Interviewer: The target is a DUF5329 domain-containing protein from Variovorax: MASFRFLRAALLTLLLGASAVLAQATPSDAEDKLIDTLIQRVSKMSAMVFLRNGNEYNAADAAKHMQAKYDYFKKELATAEDFIERCASRSEMTGQAYKVKLNNGAVRDANEFLNSELRALRQQGKKSSG

The starting binder is a nanobody: QVQLQESGGGLVQAGGSLRLSCAASGNLSLFHVVGWYRQAPGKERELVASIFKDGTTNYADSVKGRFTISRDNAKNTVYLQMNSLKPEDTAVYYCAAELFDFGGRKELGPGDYEYWGQGTQVTVSS

Modelled complex:
């Protein structure tokens, strides 16, 4: 007693995922506040040097640059991670990663450094709920 | 995504005129500087003209008096009006833009610009 009915379900599962290529939303108030806090933290890192396209920037100028990019890209960003990736990670011209030089002389990717700072900020928010 | 899109290139007789447009996907008024660069085959990319947020303009000596850069923030577009064209103006013309103010420094090179268009060909025949 084999039924023709078992073939119908397999055909209906072939719905392609919708075009999930959506314009990114403007960040929520909470994410906007995190981005502002991150930029402010950078502005206070007076011992650090930011390296971009062969040029060195003090922390205050780096923060101004981050703010200018945030203002420009804000409608395309949803999260603070999006902000770091789009605005603070790599040269659009060369594809090379932006770098930070710490006060001990160590050089790190700006992306890695800023995500580490962001993770610390997110952890502070979680502890406040206890 | 940031996109700069040039248009208005083409073939023109010497002595003729072209107007290049650079449209941005985002708010162009936030850029500290927008510039036009050009590159002829086998040559390095060179500045043609730039316009700063404060309205200051710079021109290469080879185009002064013939080319005019202007910014229309309402249309989110920068223009390069090219008059009295010469065969030497033949090149791919690129729009470039940068958000950072460089502490007021206006002597900029190509490496100072983060965002670049794909270019538009201008060919001036004799």
């Amino acid at each position: 007693m084999a039924s023709f009915r078992f073939l119908r379900a397999a055909l209906l599962t072939l719905l392609l995922g919708a075009s999930a290529v959506l314009a990114q939303a403007t960040p929520s108030d909470a994410e906007d506040k995190l981005i502002d806090t991150l930029i402010q933290r950078v502005s206070k890192m007076s011992a650090m040097v930011f390296l971009r396209n062969g040029n060195e920037y003090n922390a205050a100028d780096a923060a101004k640059h981050m703010q200018a990019k945030y203002d420009y890209f804000k409608k395309e960003l949803a999260t603070a991670e999006d902000f770091i990736e789009r605005c603070a990670s790599r040269s659009e011209m060369t594809g090379q990663a932006y770098k930070v030089k710490l006060n001990n002389g160590a050089v790190r990717d700006a992306n890695e450094f800023l995500n580490s700072e962001l993770r610390a900020l997110r952890q502070q928010g979680k502890k406040s709920s206890g | 995504q940031v996109q700069l899109q040039e248009s208005g290139g083409g073939l023109v007789q010497a002595g003729g005129s072209l107007r290049l447009s650079c449209a941005a996907s985002g708010n162009l008024s936030l850029f500290h500087v927008v510039g036009w660069y050009r590159q002829a085959p086998g040559k390095e990319r060179e500045l043609v003209a730039s316009i700063f947020k404060d309205g200051t303009t710079n021109y290469a000596d080879s185009v002064k008096g013939r080319f005019t850069i202007s910014r229309d923030n309402a249309k989110n577009t920068v223009y390069l009006q090219m008059n009295s064209l010469k065969p030497e103006d033949t090149a791919v013309y690129y729009c470039a833009a940068e958000l950072f103010d460089f502490g007021g420094r206006k002597e900029l090179g190509p490496g100072d610009y983060e965002y670049w268009g794909q270019g538009t060909q201008v060919t001036v025949s004799s």

Where do they meet?

Designer: The site spans target helices carrying D61 to E76, strands carrying R52, N55 and Y57, and loops carrying N53, S91 to M93 and Y98. The binder's CDR1 gathers around target Y72, while its CDR3 covers most of the rest. Numbering is sequential along each chain, with no antibody scheme. All structures and outcomes here are computed, not measured.

Interviewer: Does F102->Y make this a better or a worse binder?

Designer: Neither; predicted binding stays comparable. Binder F102, in CDR3, only grazes target R52 and Y57. Tyrosine hydrogen-bonds to R52 and rests against Y57, but losses elsewhere, including binder E98's salt bridge to R52, may cancel the gain. The parent sequence, our best design so far, keeps F102.

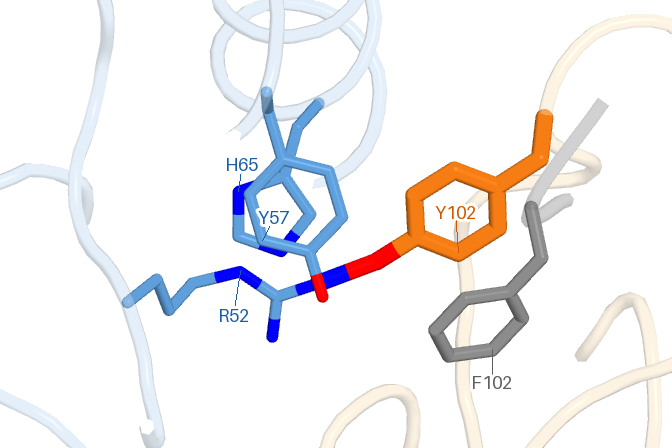
F102->Y is shown with the old side chain gray, the new one orange, and target R52, Y57 and H65 blue. Each close-up shows one of several predicted models, with close polar atoms joined by dashes; some don't hold up in repeat predictions, and the text doesn't count them.

Interviewer: Would L30->Y make binding worse or better?

Designer: Far better, by prediction. Leucine at this CDR1 position lies against target Y72, and tyrosine reaches target D71 as well, so the broader ring probably covers the helix more fully. Binder E114 also gains hydrogen bonds to target S91 and the M93 backbone. This mutant becomes the parent sequence.

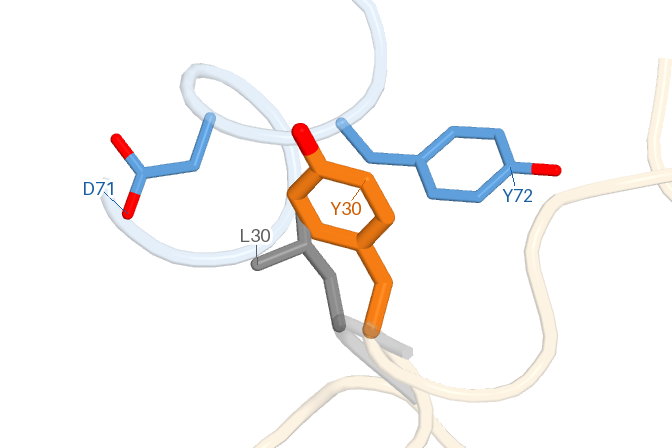
L30->Y is shown beside target D71 and Y72.

Interviewer: Is the E114->D mutant stronger or weaker than the parent sequence?

Designer: Much weaker, as modelled. Binder E114, in CDR3, forms a salt bridge with target R52 and hydrogen bonds with N53, S91, Y98 and the backbone of E92 and M93. Aspartate keeps the bridge and adds target K69 and H65, but loses the bonds to S91 through M93. It seems too short to secure that loop.

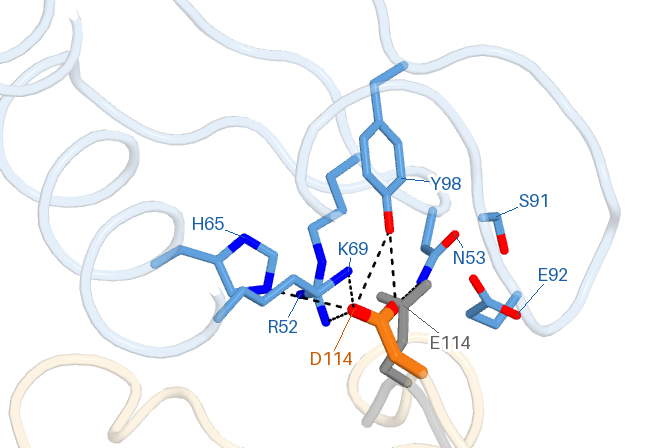
E114->D is shown among target R52, N53, H65, K69, S91, E92 and Y98.

Interviewer: How does G26->F alter the interaction?

Designer: The predicted interaction is greatly diminished. Binder G26, in CDR1, just brushes target Y72, and the mutant cannot be placed reliably. The loop may need glycine's flexibility or small size, but that is conjecture.

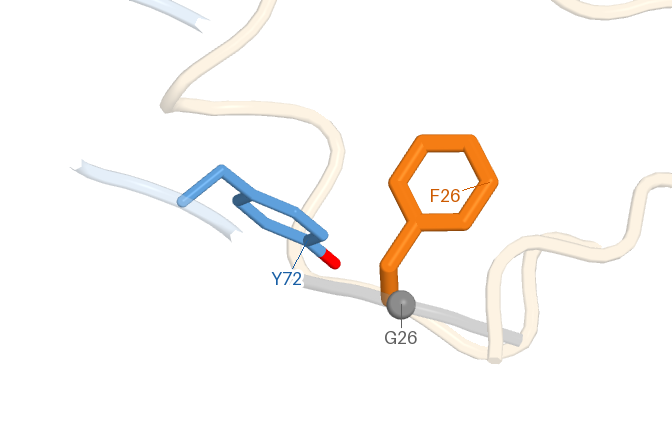
G26->F is shown near target Y72.

Interviewer: Does D112->E give a better or a worse binder?

Designer: A far worse one is predicted. Binder D112, in CDR3, hydrogen-bonds to target N55 and Y57. Glutamate keeps the charge, so its extra length may be the trouble, though the mutant's position is too uncertain to tell.

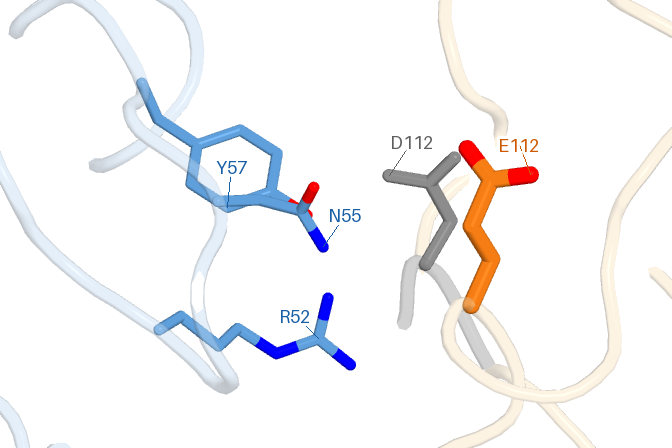
D112->E is shown with target R52, N55 and Y57.

Interviewer: Would L99->W hurt binding or help it?

Designer: It is expected to hurt badly. Binder L99, in CDR3, sits against target K69 and Y72. Tryptophan also reaches H65, A68 and F73, but binder F31 loses target Y72 and binder E114 loses its bond to target S91. The bulky ring appears to gain its contacts at other residues' expense.

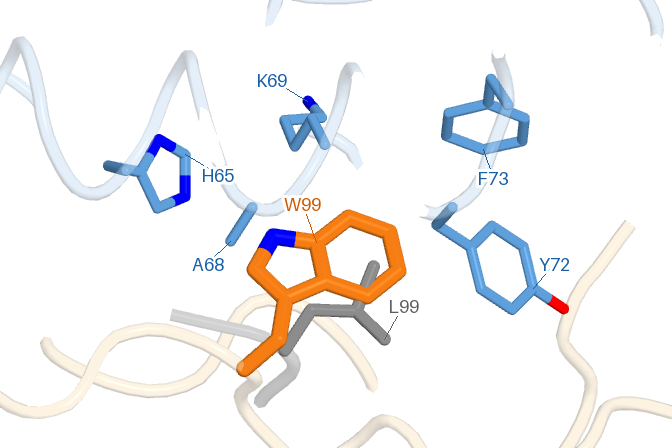
L99->W is shown with target H65, A68, K69, Y72 and F73, the old binder laid onto the new pose.

Interviewer: Is the Y113->S mutant stronger or weaker than the parent sequence?

Designer: Weaker, by prediction. Both residues at this CDR3 position only skim target N53 and M93, so the contacts don't explain the drop.

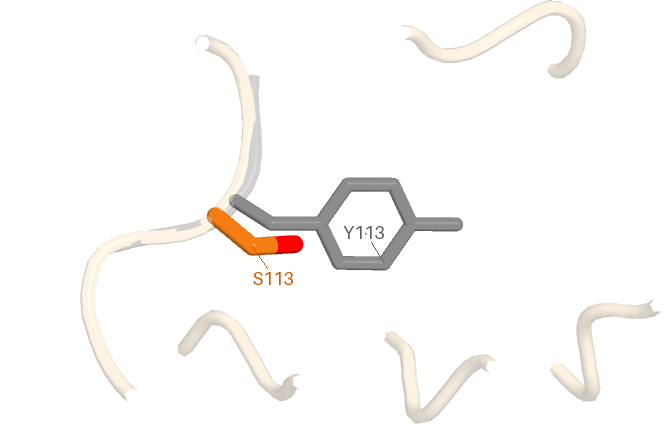
Y113->S is shown with no target residue close enough to draw.

Interviewer: What does E114->I do to the interaction?

Designer: It sharply reduces predicted binding, and no dependable arrangement emerges. Isoleucine's side chain can neither pair with target R52 nor hydrogen-bond to N53, S91 and Y98, which likely leaves this polar patch unsatisfied.

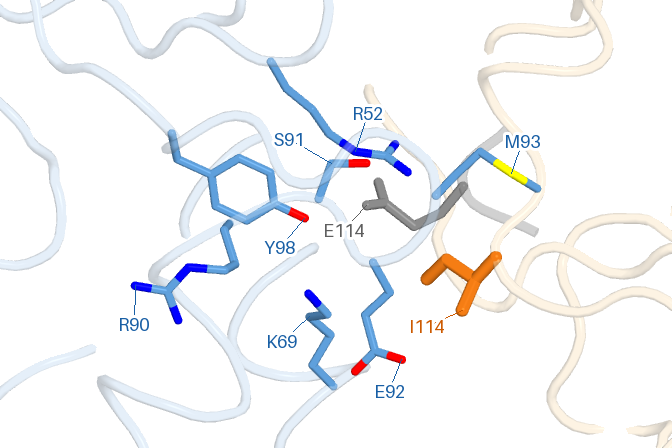
E114->I is shown among target R52, K69, S91, E92, M93 and Y98.

Interviewer: Does Y115->N make the binder better or worse?

Designer: Far worse, as computed. Binder Y115, in CDR3, leans on target E92, which asparagine hardly reaches. Binder G111 and D112 also lose hydrogen bonds to target N53 and Y57, respectively, suggesting that the ring helps position the wider loop.

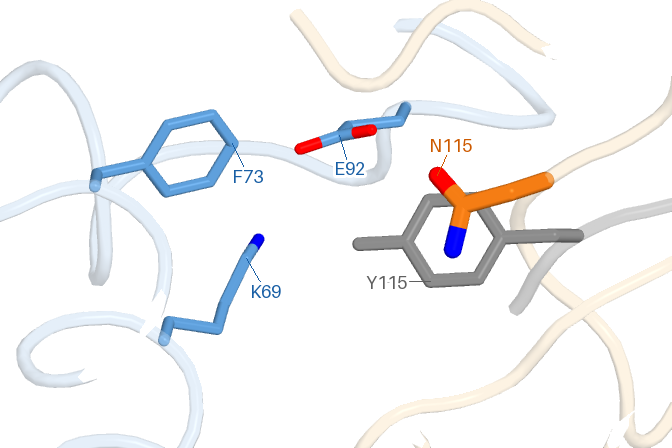
Y115->N is shown with target K69, F73 and E92.

Interviewer: Would binding be worse or better with D112->Y?

Designer: Much worse, in the prediction. Aspartate's hydrogen bonds to target N55 and Y57 give way to packing against N55 and a bond from the binder backbone to target R52. A large ring seems a poor substitute for a short polar group against these strands.

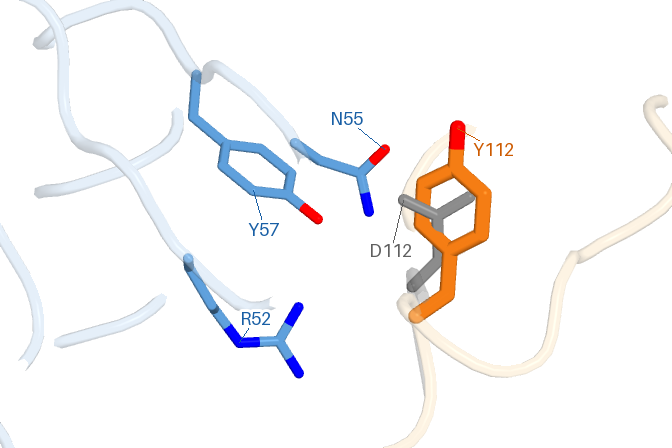
D112->Y is shown with target R52, N55 and Y57.

Interviewer: Is the Y113->W mutant a stronger or a weaker binder?

Designer: It is predicted to be weaker. Like tyrosine, tryptophan only skims target N53 and M93, now brushing R52 too. Binder F100 loses target Y57 and binder E114 loses its bond to target S91, so the effect may be indirect, through loop shape.

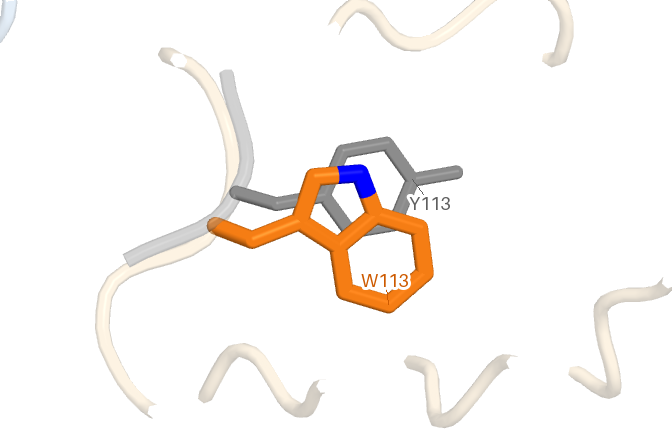
Y113->W is shown with no target residue near enough to draw.

Interviewer: How does G111->N change the interaction?

Designer: The modelled interaction is enhanced. Binder G111, in CDR3, hydrogen-bonds through its backbone to target N53. Asparagine keeps that bond, adds one to N53's backbone and nestles against the residue, plausibly fastening this edge of the interface. Binder E114 also gains packing against target R52 and Y98. N111 joins Y30 in the parent sequence.

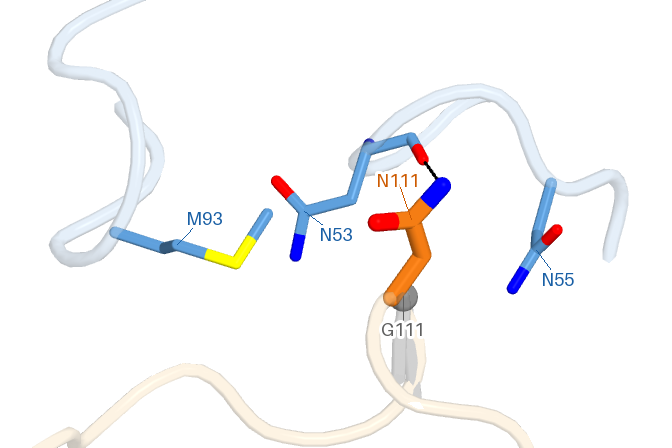
G111->N is shown with target N53, N55 and M93.

Interviewer: Does F100->L yield a better or a worse binder?

Designer: A worse one, by prediction. Binder F100, in CDR3, lies across target Y57, D61, K64 and H65. Leucine keeps all but D61, and binder N111's backbone loses its bond to target N53. Whether those losses cause the drop is unclear.

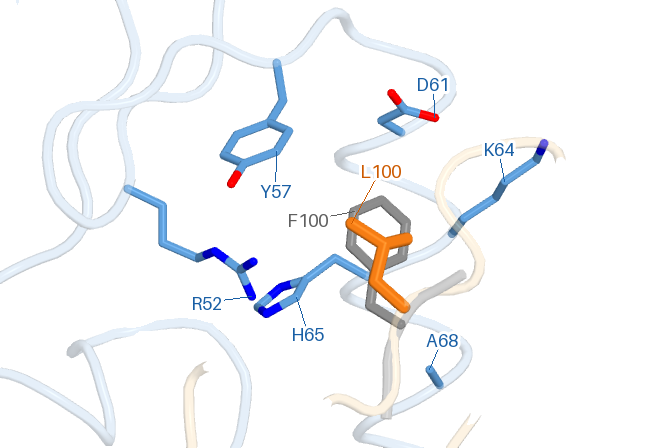
F100->L is shown with target Y57, D61, K64 and H65.

Interviewer: Would F100->V make binding worse or better?

Designer: Better, as modelled. Valine touches only target K64 and H65, while binder F102 gains target R52 and D61, and binder N27's backbone bonds to target Y72. Valine shares leucine's losses, so those alone cannot explain leucine's result. Perhaps the shorter, beta-branched side chain lets F102 settle in where leucine does not. V100 enters the parent sequence.

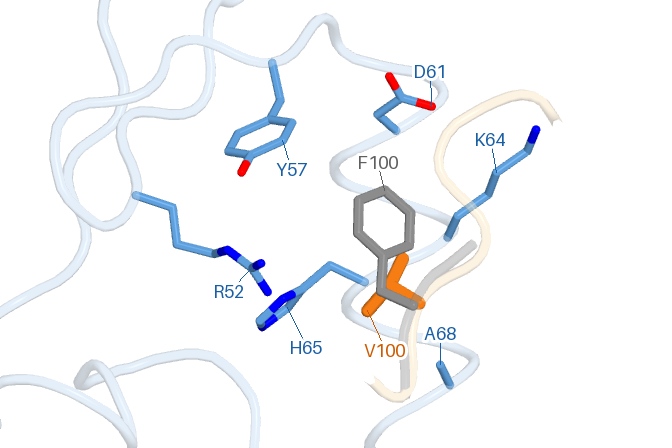
F100->V is shown with target R52, Y57, D61, K64 and H65.

Interviewer: On this parent sequence, is the D112->E mutant stronger or weaker?

Designer: Weaker, by prediction. Aspartate hydrogen-bonds to target N55 and Y57 and, through its backbone, to R52. Glutamate retains only the Y57 bond, which again suggests that the spacing suits the shorter acid.

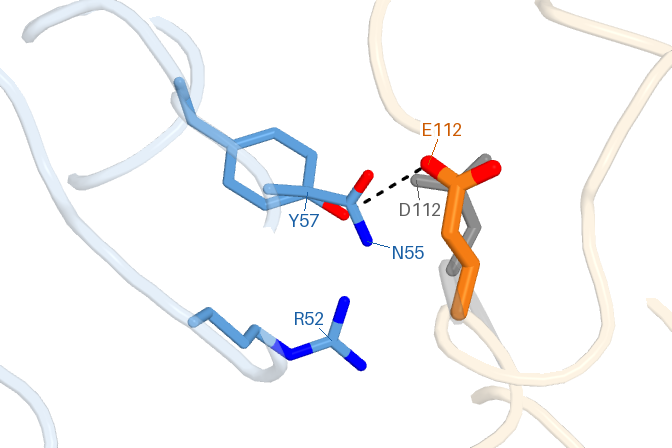
D112->E is shown beside target R52, N55 and Y57.

Interviewer: How does L99->Q affect the interaction?

Designer: Predicted binding falls steeply. Glutamine touches target A68 in place of leucine's K69 and Y72, and binder N27 loses its bond to Y72. A polar amide is probably a poor match for that ring and the lysine's hydrocarbon stem.

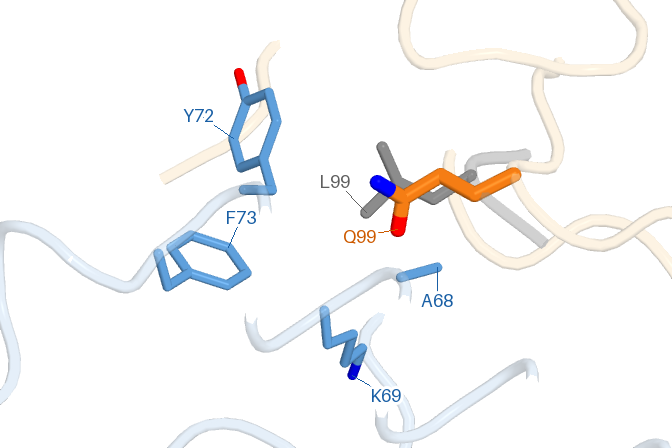
L99->Q is shown with target A68, K69, Y72 and F73.

Interviewer: Does N27->H make a better or a worse binder?

Designer: Neither; the two are computed to be about on par. This CDR1 residue trades its backbone bond to target Y72 for a glancing touch, while binder Y30 regains contact with target D71, possibly compensating. The parent sequence keeps N27.

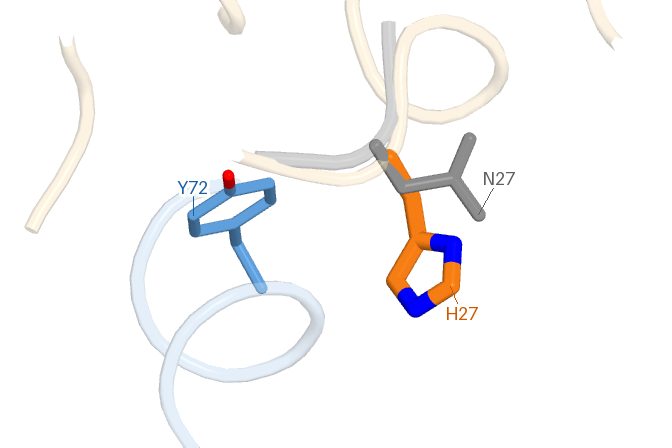
N27->H is shown near target Y72.

Interviewer: Would E114->Y worsen binding or improve it?

Designer: It is expected to worsen it greatly, and the mutant has no trustworthy placement. In the parent sequence, glutamate forms salt bridges with target R52 and K69 amid a web of hydrogen bonds, which a bulky, neutral tyrosine presumably cannot reproduce.

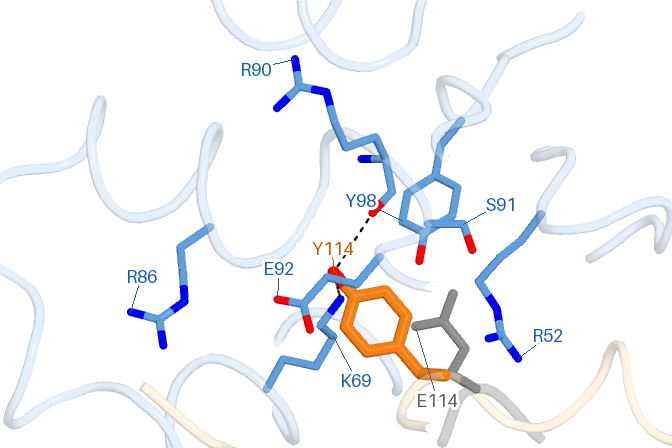
E114->Y is shown among target R52, K69, S91, E92 and Y98.

Interviewer: Which design is best overall?

Designer: The one carrying L30->Y, F100->V and G111->N: QVQLQESGGGLVQAGGSLRLSCAASGNLSYFHVVGWYRQAPGKERELVASIFKDGTTNYADSVKGRFTISRDNAKNTVYLQMNSLKPEDTAVYYCAAELVDFGGRKELGPNDYEYWGQGTQVTVSS

It is predicted to bind far better than the start, and its interface is modelled with confidence.

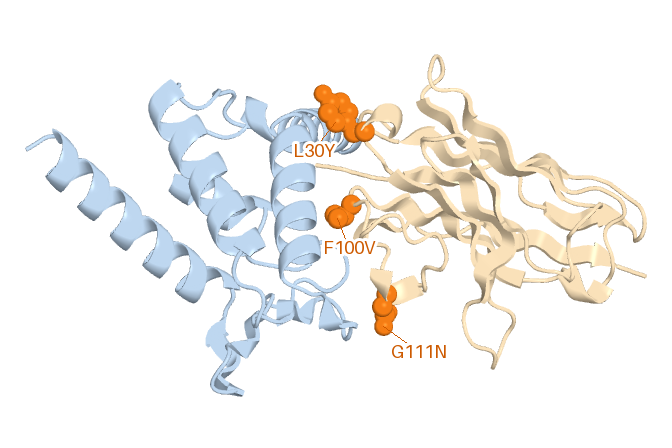
The final complex is shown with the target pale blue, the binder pale orange, and side chains that differ from the start as orange spheres.

Interviewer: What does this target want from a binder?

Designer: The predictions favor a closely fitted polar core in CDR3. Binder E114 engages target R52, K69 and the S91 to M93 loop, binder D112 meets target N55 and Y57, and binder N111 holds target N53. Charge alone is not enough, since exchanging either acid for the other lowers predicted binding.

Along the helices, they favor aromatic Y30 and medium-sized, nonpolar L99 on the binder against target Y72, and compact V100 against target K64 and H65. They also favor keeping binder G26, Y113 and Y115, though the first two make little direct contact. The things to avoid, by these predictions, are large rings at binder positions 26, 99, 112 and 114, a polar amide at 99, and loss of the acid at 112 or 114.